The target is a DUF6438 domain-containing protein from Bacteroidota.

Target sequence: MIRLIVLSFLVFTLSCKSTKQSTNNDFPIIMMEKTTCMGTCPAFIFNVYPDGSATYKGTHNVTNIGDFIAKLTDEQLNNLKNSFNEADFFNFANVYSANVSDLPTTFIYYHNGKENLKVTDYYDAPDKLKDLEKKVEDFISTLDWQKK

Starting minibinder sequence: QSLAQELMFFFLKVFPEVRFSEEMMQLMVKKMMKKLKEQPLSEEEMEKLAKQYYEEVKEELEQQ

The two are predicted to dock like this:
């Protein structure tokens, strides 16, 4: 008489616990650092996190000396990510260097959720990478930085 | 900067040619943070452990 159709489809999704999700906002998705040189090179560290929070530490030849925070809008965050994507970031080398002394180094990092790369740019980087670095530096200057 | 972020960039320095998955990075950070809670470590000791943890985590993920 009665075939009880056991509706066991109901909640496969509820058993899906990500035991690893606790560290997503512990890591930046974008970072750029510039080191000092023998001249007037700006020196700072800039980080952006998945939730759009950002940090900046300025040390030399920059307007903002010390530690600062900002919050990116969703539009700002997406525009910044698109700059990396349009540069074809993941096809750069991990290091651009030469036997040349007394130049600053730029470190630049991006994680898109599937891939990540940190590029060390000391010397002879492609124009596309130098253009991206300048776009990021210009973007930093547009943010509303609050002293920490 | 959190300790987790400092460890991430440390691992990226030790392994400049490795493209870490998010899961692999999280596991390595977890192992090193646990060790640092037990005892202080020099940079040389941390580099040795990083290489050890890299091989351990690779094997752990391949067995899943």

All structures and binding outcomes here are computed predictions, not measurements.

The first variant makes M25Q and V29T in the binder's second helix, where M25 has no steady target contact and V29 rests against target F27. It is predicted to gain a great deal of affinity and becomes the incumbent. T29 stays on F27, while Q25 packs against the same ring and hydrogen-bonds to target Y109. Elsewhere, binder S2 and F20 gain hydrogen bonds and R19 loses a salt bridge. Glutamine plausibly suits a spot where an aromatic face lies beside a hydroxyl, though the two mutations share the credit.

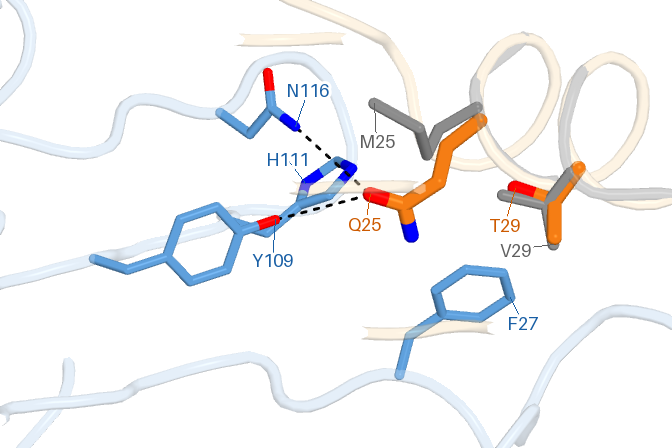
M25Q and V29T near target F27 and Y109, with old side chains in gray, new ones in orange and target residues in blue. The close-ups each come from a single predicted structure, whose polar contacts are dashed; the discussion ignores those that don't recur across predictions.

F9E and S21N alter a first-helix phenylalanine that packs against target M31, Y109 and K118, and a loop serine that grazes target H111 and G113 through E115. This variant is predicted to be a far worse binder than the incumbent. No reliable pose emerges. A carboxylate is probably a poor substitute for a ring against methionine and tyrosine, even with a lysine nearby, but S21N may contribute.

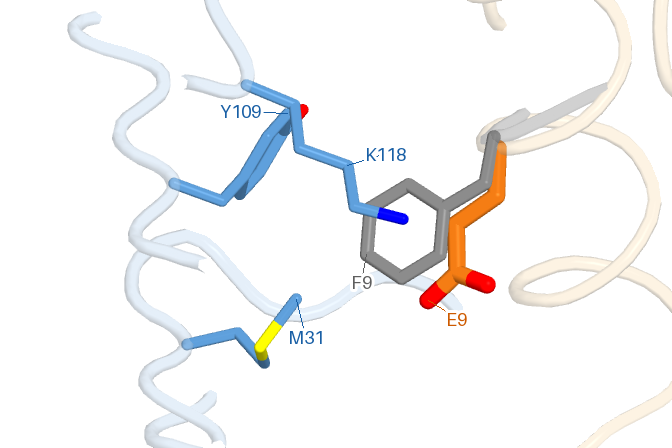
F9E with target M31, Y109 and K118.

E17D and Q26Y change a binder loop residue with no steady target contact and a second-helix residue that only brushes target N24 and F27. This form is predicted to grip the target more tightly and is carried forward. Neither D17 nor Y26 touches the target consistently, so the contacts do not explain the gain.

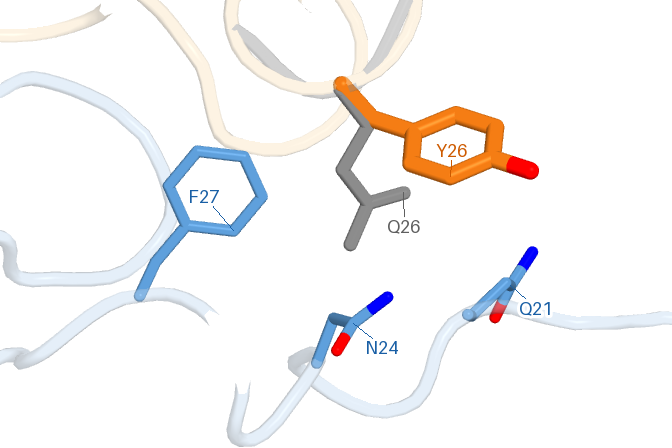
Q26Y with target Q21, N24 and F27.

S2N and R19Y replace two hydrogen-bonding residues. Binder S2 bonds to the backbone of target D26, while R19 bonds to the backbone of target F90 and lies along E115, N116 and L117. The variant loses much of its predicted affinity and cannot be placed with confidence. Tyrosine lacks arginine's flexible reach and charged tip, which may matter here, although the change at S2 could also be responsible.

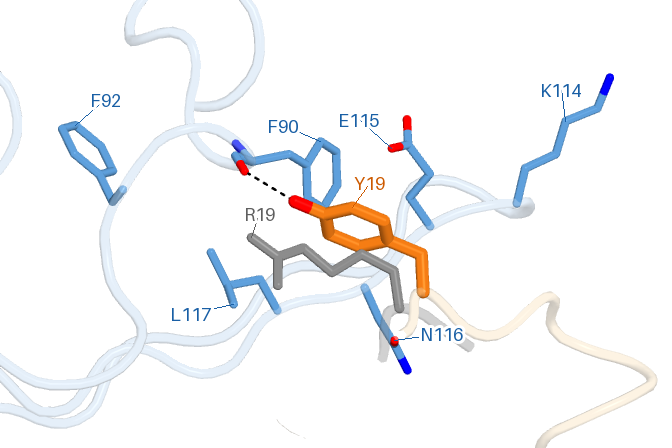
R19Y with target F90, E115, N116 and L117.

R19L and F20Y pair another replacement of that arginine with a change to its neighbor. Binder F20 packs on target N116 and hydrogen-bonds through its backbone to H111 and N116. The model makes this a much poorer binder than the incumbent, with no dependable pose. Leucine can pack, but its side chain cannot donate a hydrogen bond to F90. The added hydroxyl at position 20 is a second suspect.

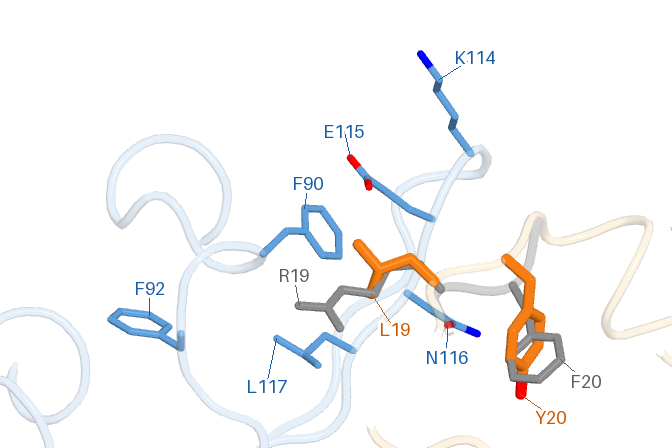
R19L and F20Y with target F90, E115, N116 and L117.

R19Q and F20Y put a polar residue in place of the arginine that reaches target F90, again with tyrosine for the ring on target N116. The predicted grip is far weaker, and the pose is again uncertain. Glutamine can donate hydrogen bonds but is shorter and uncharged, so polarity alone may not suffice. Because F20Y recurs, this does not isolate the arginine's role.

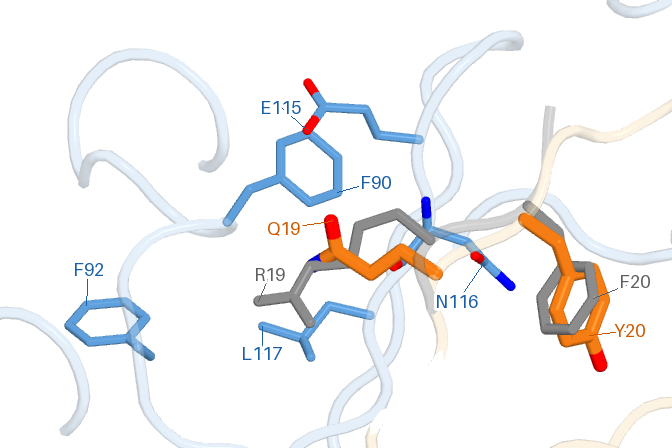
R19Q and F20Y with target F90, E115 and N116.

F20Y and E22V leave R19 in place. Beside the F20 contact with target N116, binder E22 opens the second helix, packing on target G113 and making backbone hydrogen bonds to H111 and G113. Predicted affinity falls steeply. Y20 keeps most of the old contacts but loses the backbone-to-backbone bond with N116, and binder S2 releases target D26. V22 keeps its bonds and adds packing on H111. A small shift of the loop may be costly, though valine's modest helix propensity could also count.

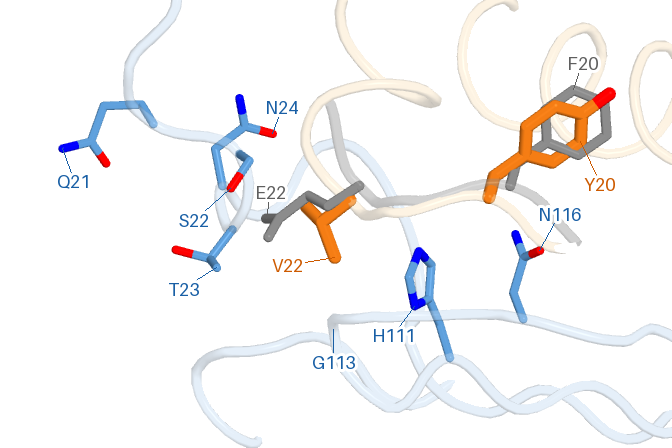
E22V and F20Y with target H111, G113 and N116.

F9L and S21D revisit the ring on target M31, Y109 and K118 and the serine at the edge of the target's H111 to E115 stretch. The result is expected to bind far worse than the incumbent, and its placement is unresolved. Leucine is hydrophobic but may be too small to span three target side chains. Aspartate might separately be repelled by target E115 or disturb the binder loop.

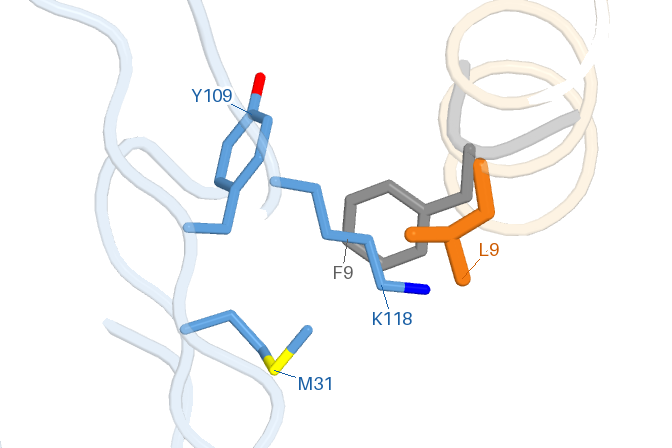
F9L with target M31, Y109 and K118.

L12F and P16Q change a first-helix leucine that sits on target Y109 and a loop proline in light contact with target N94. This form is modelled as holding the target much less tightly, with no credible pose. The larger ring could crowd Y109, and removing proline could loosen the loop that leads to binder R19 and F20.

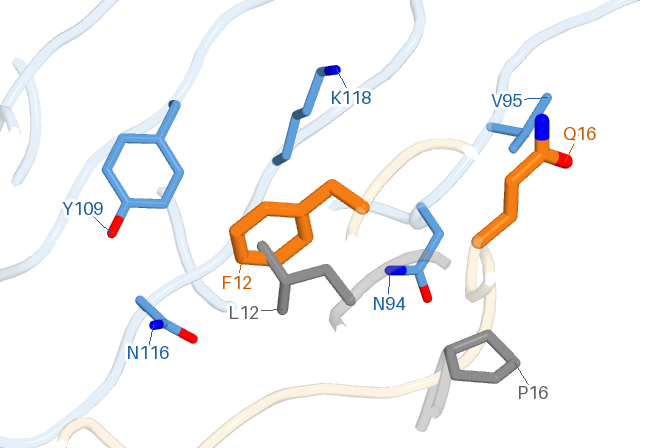
L12F and P16Q with target N94, Y109, N116 and K118.

P16Q and F20T combine the same change beside target N94 with replacement of the ring on target N116. The variant suffers a large predicted loss of affinity and has no trustworthy pose. Threonine has the same backbone groups to offer, but its short, branched side chain may hold them differently and cover less of N116. The missing proline remains an alternative explanation.

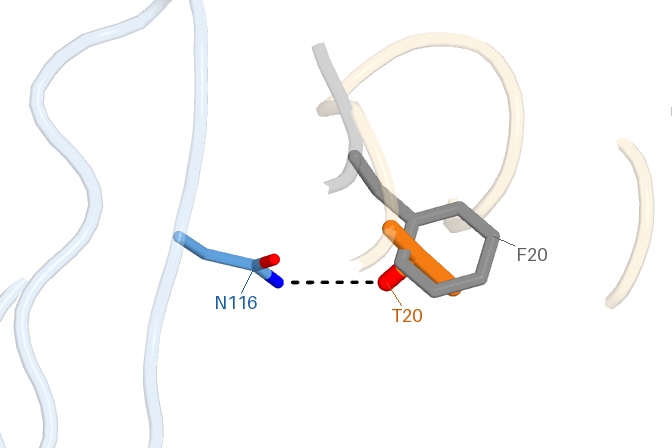
F20T with target N116.

R19S and S21W shorten the residue that bonds to target F90 and enlarge the one skimming target H111 and G113 through E115. The prediction is a far worse binder than the incumbent, without a well-defined complex. Serine is unlikely to reach as far as arginine, and tryptophan may not fit so close to the target's loop.

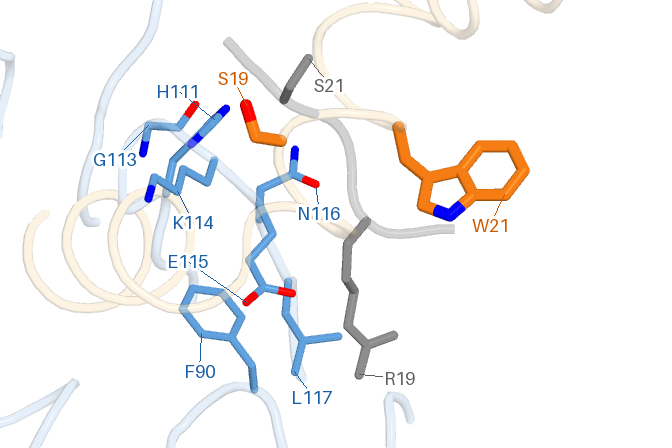
R19S and S21W with target F90 and the stretch from G113 to L117.

E22Q and Q25I alter the second helix where binder E22 meets target H111 and G113, and where Q25 touches target F27 and bonds to Y109. The computed grip weakens greatly. Q22 retains only the backbone bond to H111, and I25 packs on F27 without bonding to Y109. Binder Y26 gains contact with F27, but S2 and A4 leave target D26 and F20 no longer packs on N116. The lost hydrogen bonds are a likely cause, suggesting that packing on F27 cannot replace them.

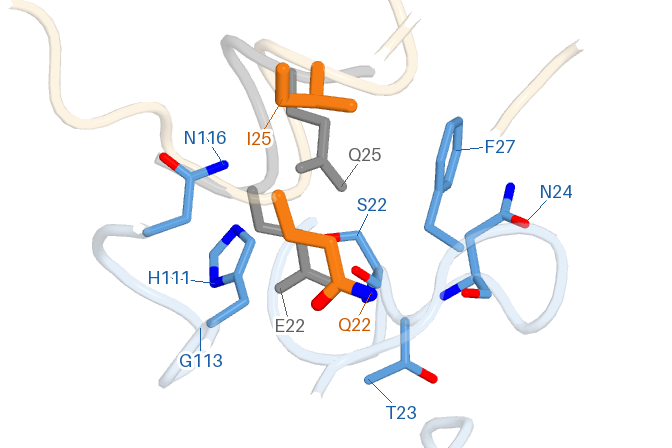
E22Q and Q25I with target F27, H111, G113 and N116.

E22W and Y26E change the glutamate against target H111 and G113 and a tyrosine with no steady target contact. This variant is predicted to gain affinity and takes over as the incumbent. W22 preserves both backbone bonds and spreads across target F27, I29, P50, H111 and G113, while E26 just grazes F27. The broad indole probably covers a largely nonpolar patch that glutamate, glutamine and valine cannot span. That points to W22, although it is not tested alone.

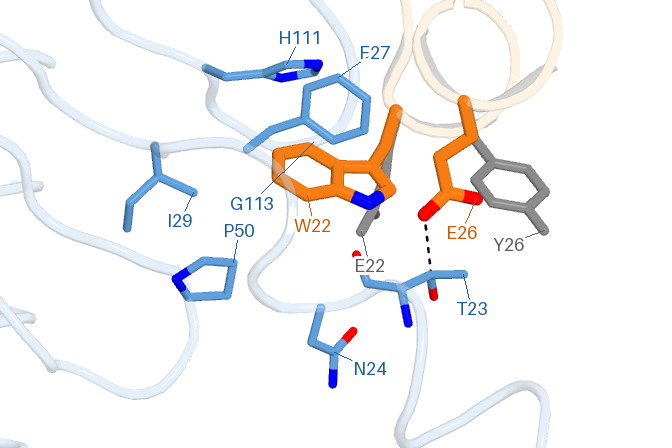
E22W and Y26E with target F27, I29, P50, H111 and G113.

Q25F and E26K replace the glutamine that links target F27 and Y109 and reverse the charge of a neighbor at the fringe of F27. The variant is predicted to bind far worse than the incumbent, and no convincing pose is found. Like isoleucine, phenylalanine cannot supply the hydrogen bond to Y109, and it may crowd binder W22. The lysine's share is unknown.

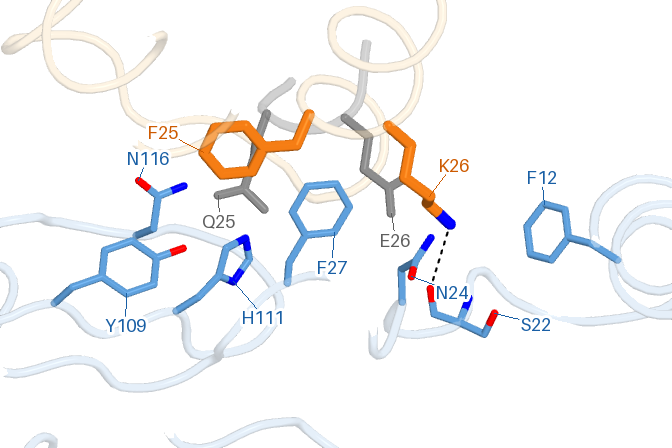
Q25F and E26K with target F27, Y109, H111 and N116.

Q1W and S21A change two lightly engaged binder residues, the N-terminal glutamine near target I45 and N47 and the serine near target H111 and G113. The modelled grip is far looser, with no reliable placement. Such faint contacts do not explain the size of the loss. Serine just before a helix often caps it, a role that alanine cannot fill, but this is conjecture.

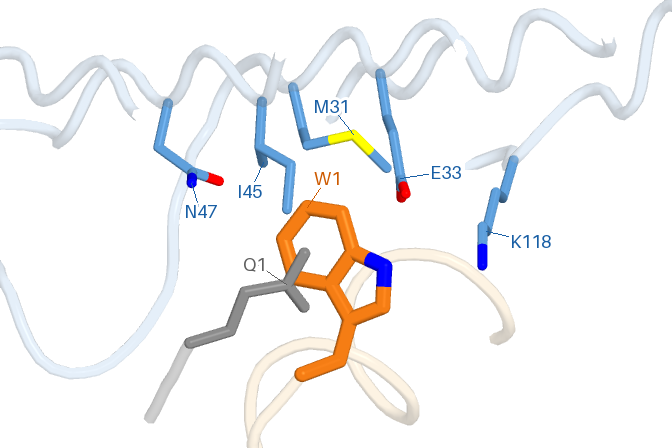
Q1W with target M31, I45 and N47.

F9W and Q25N enlarge the ring on target M31, Y109 and K118 and shorten the amide that contacts target F27 and Y109. The variant loses predicted affinity, so the incumbent stands. W9 keeps all three partners and adds target P28, and binder Q5 and M8 also gain contacts. However, N25 only brushes its surroundings and loses the Y109 bond, while W22 slips off target G113. Asparagine is probably too short, though a cost from the bulkier W9 cannot be excluded.

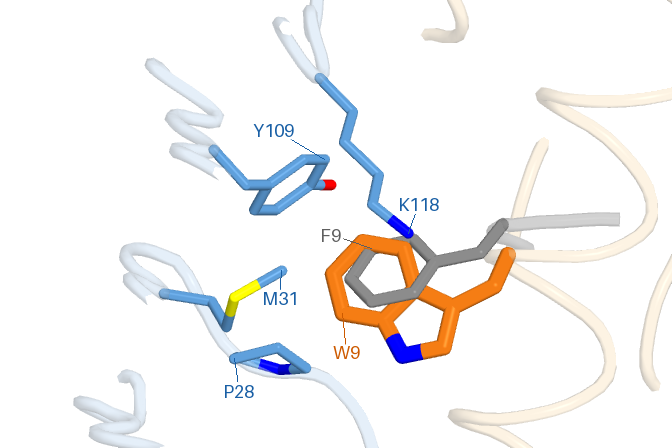
F9W with target P28, M31, Y109 and K118.

The best design overall carries E17D, E22W, M25Q, Q26E and V29T relative to the start. It is predicted to bind far better, with a confidently modelled interface.

Final sequence: QSLAQELMFFFLKVFPDVRFSWEMQELMTKKMMKKLKEQPLSEEEMEKLAKQYYEEVKEELEQQ

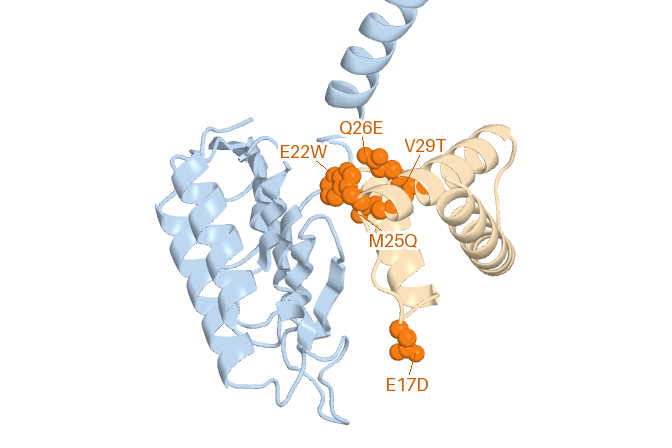
The final complex, with the target in pale blue, the binder in pale orange and side chains that differ from the start as orange spheres.

The predictions favor a binder that surrounds target F27 and Y109 and secures the loop beside them with hydrogen bonds. On the first helix, that means an aromatic F9 against target M31, Y109 and K118, leucine at 12 on Y109, and A4 and M8 on F27, with polar S2 and Q5 bonding to target D26 and N47. On the second, they favor a broad ring at 22 over target F27, I29 and P50, a glutamine at 25 long enough to bond to Y109, and a small residue at 29 against F27. In the binder's loop, they favor P16 near target N94, the long, positive R19 reaching target F90 and E115, and F20 with its backbone bonded to target H111 and N116.

The predictions argue against acidic or smaller residues at 9, shorter or nonpolar residues at 25, and replacing P16, R19, F20 or even the lightly engaged S21. Positions 17 and 26 appear more tolerant. Every variant changes two residues, so each preference for a single position remains an inference.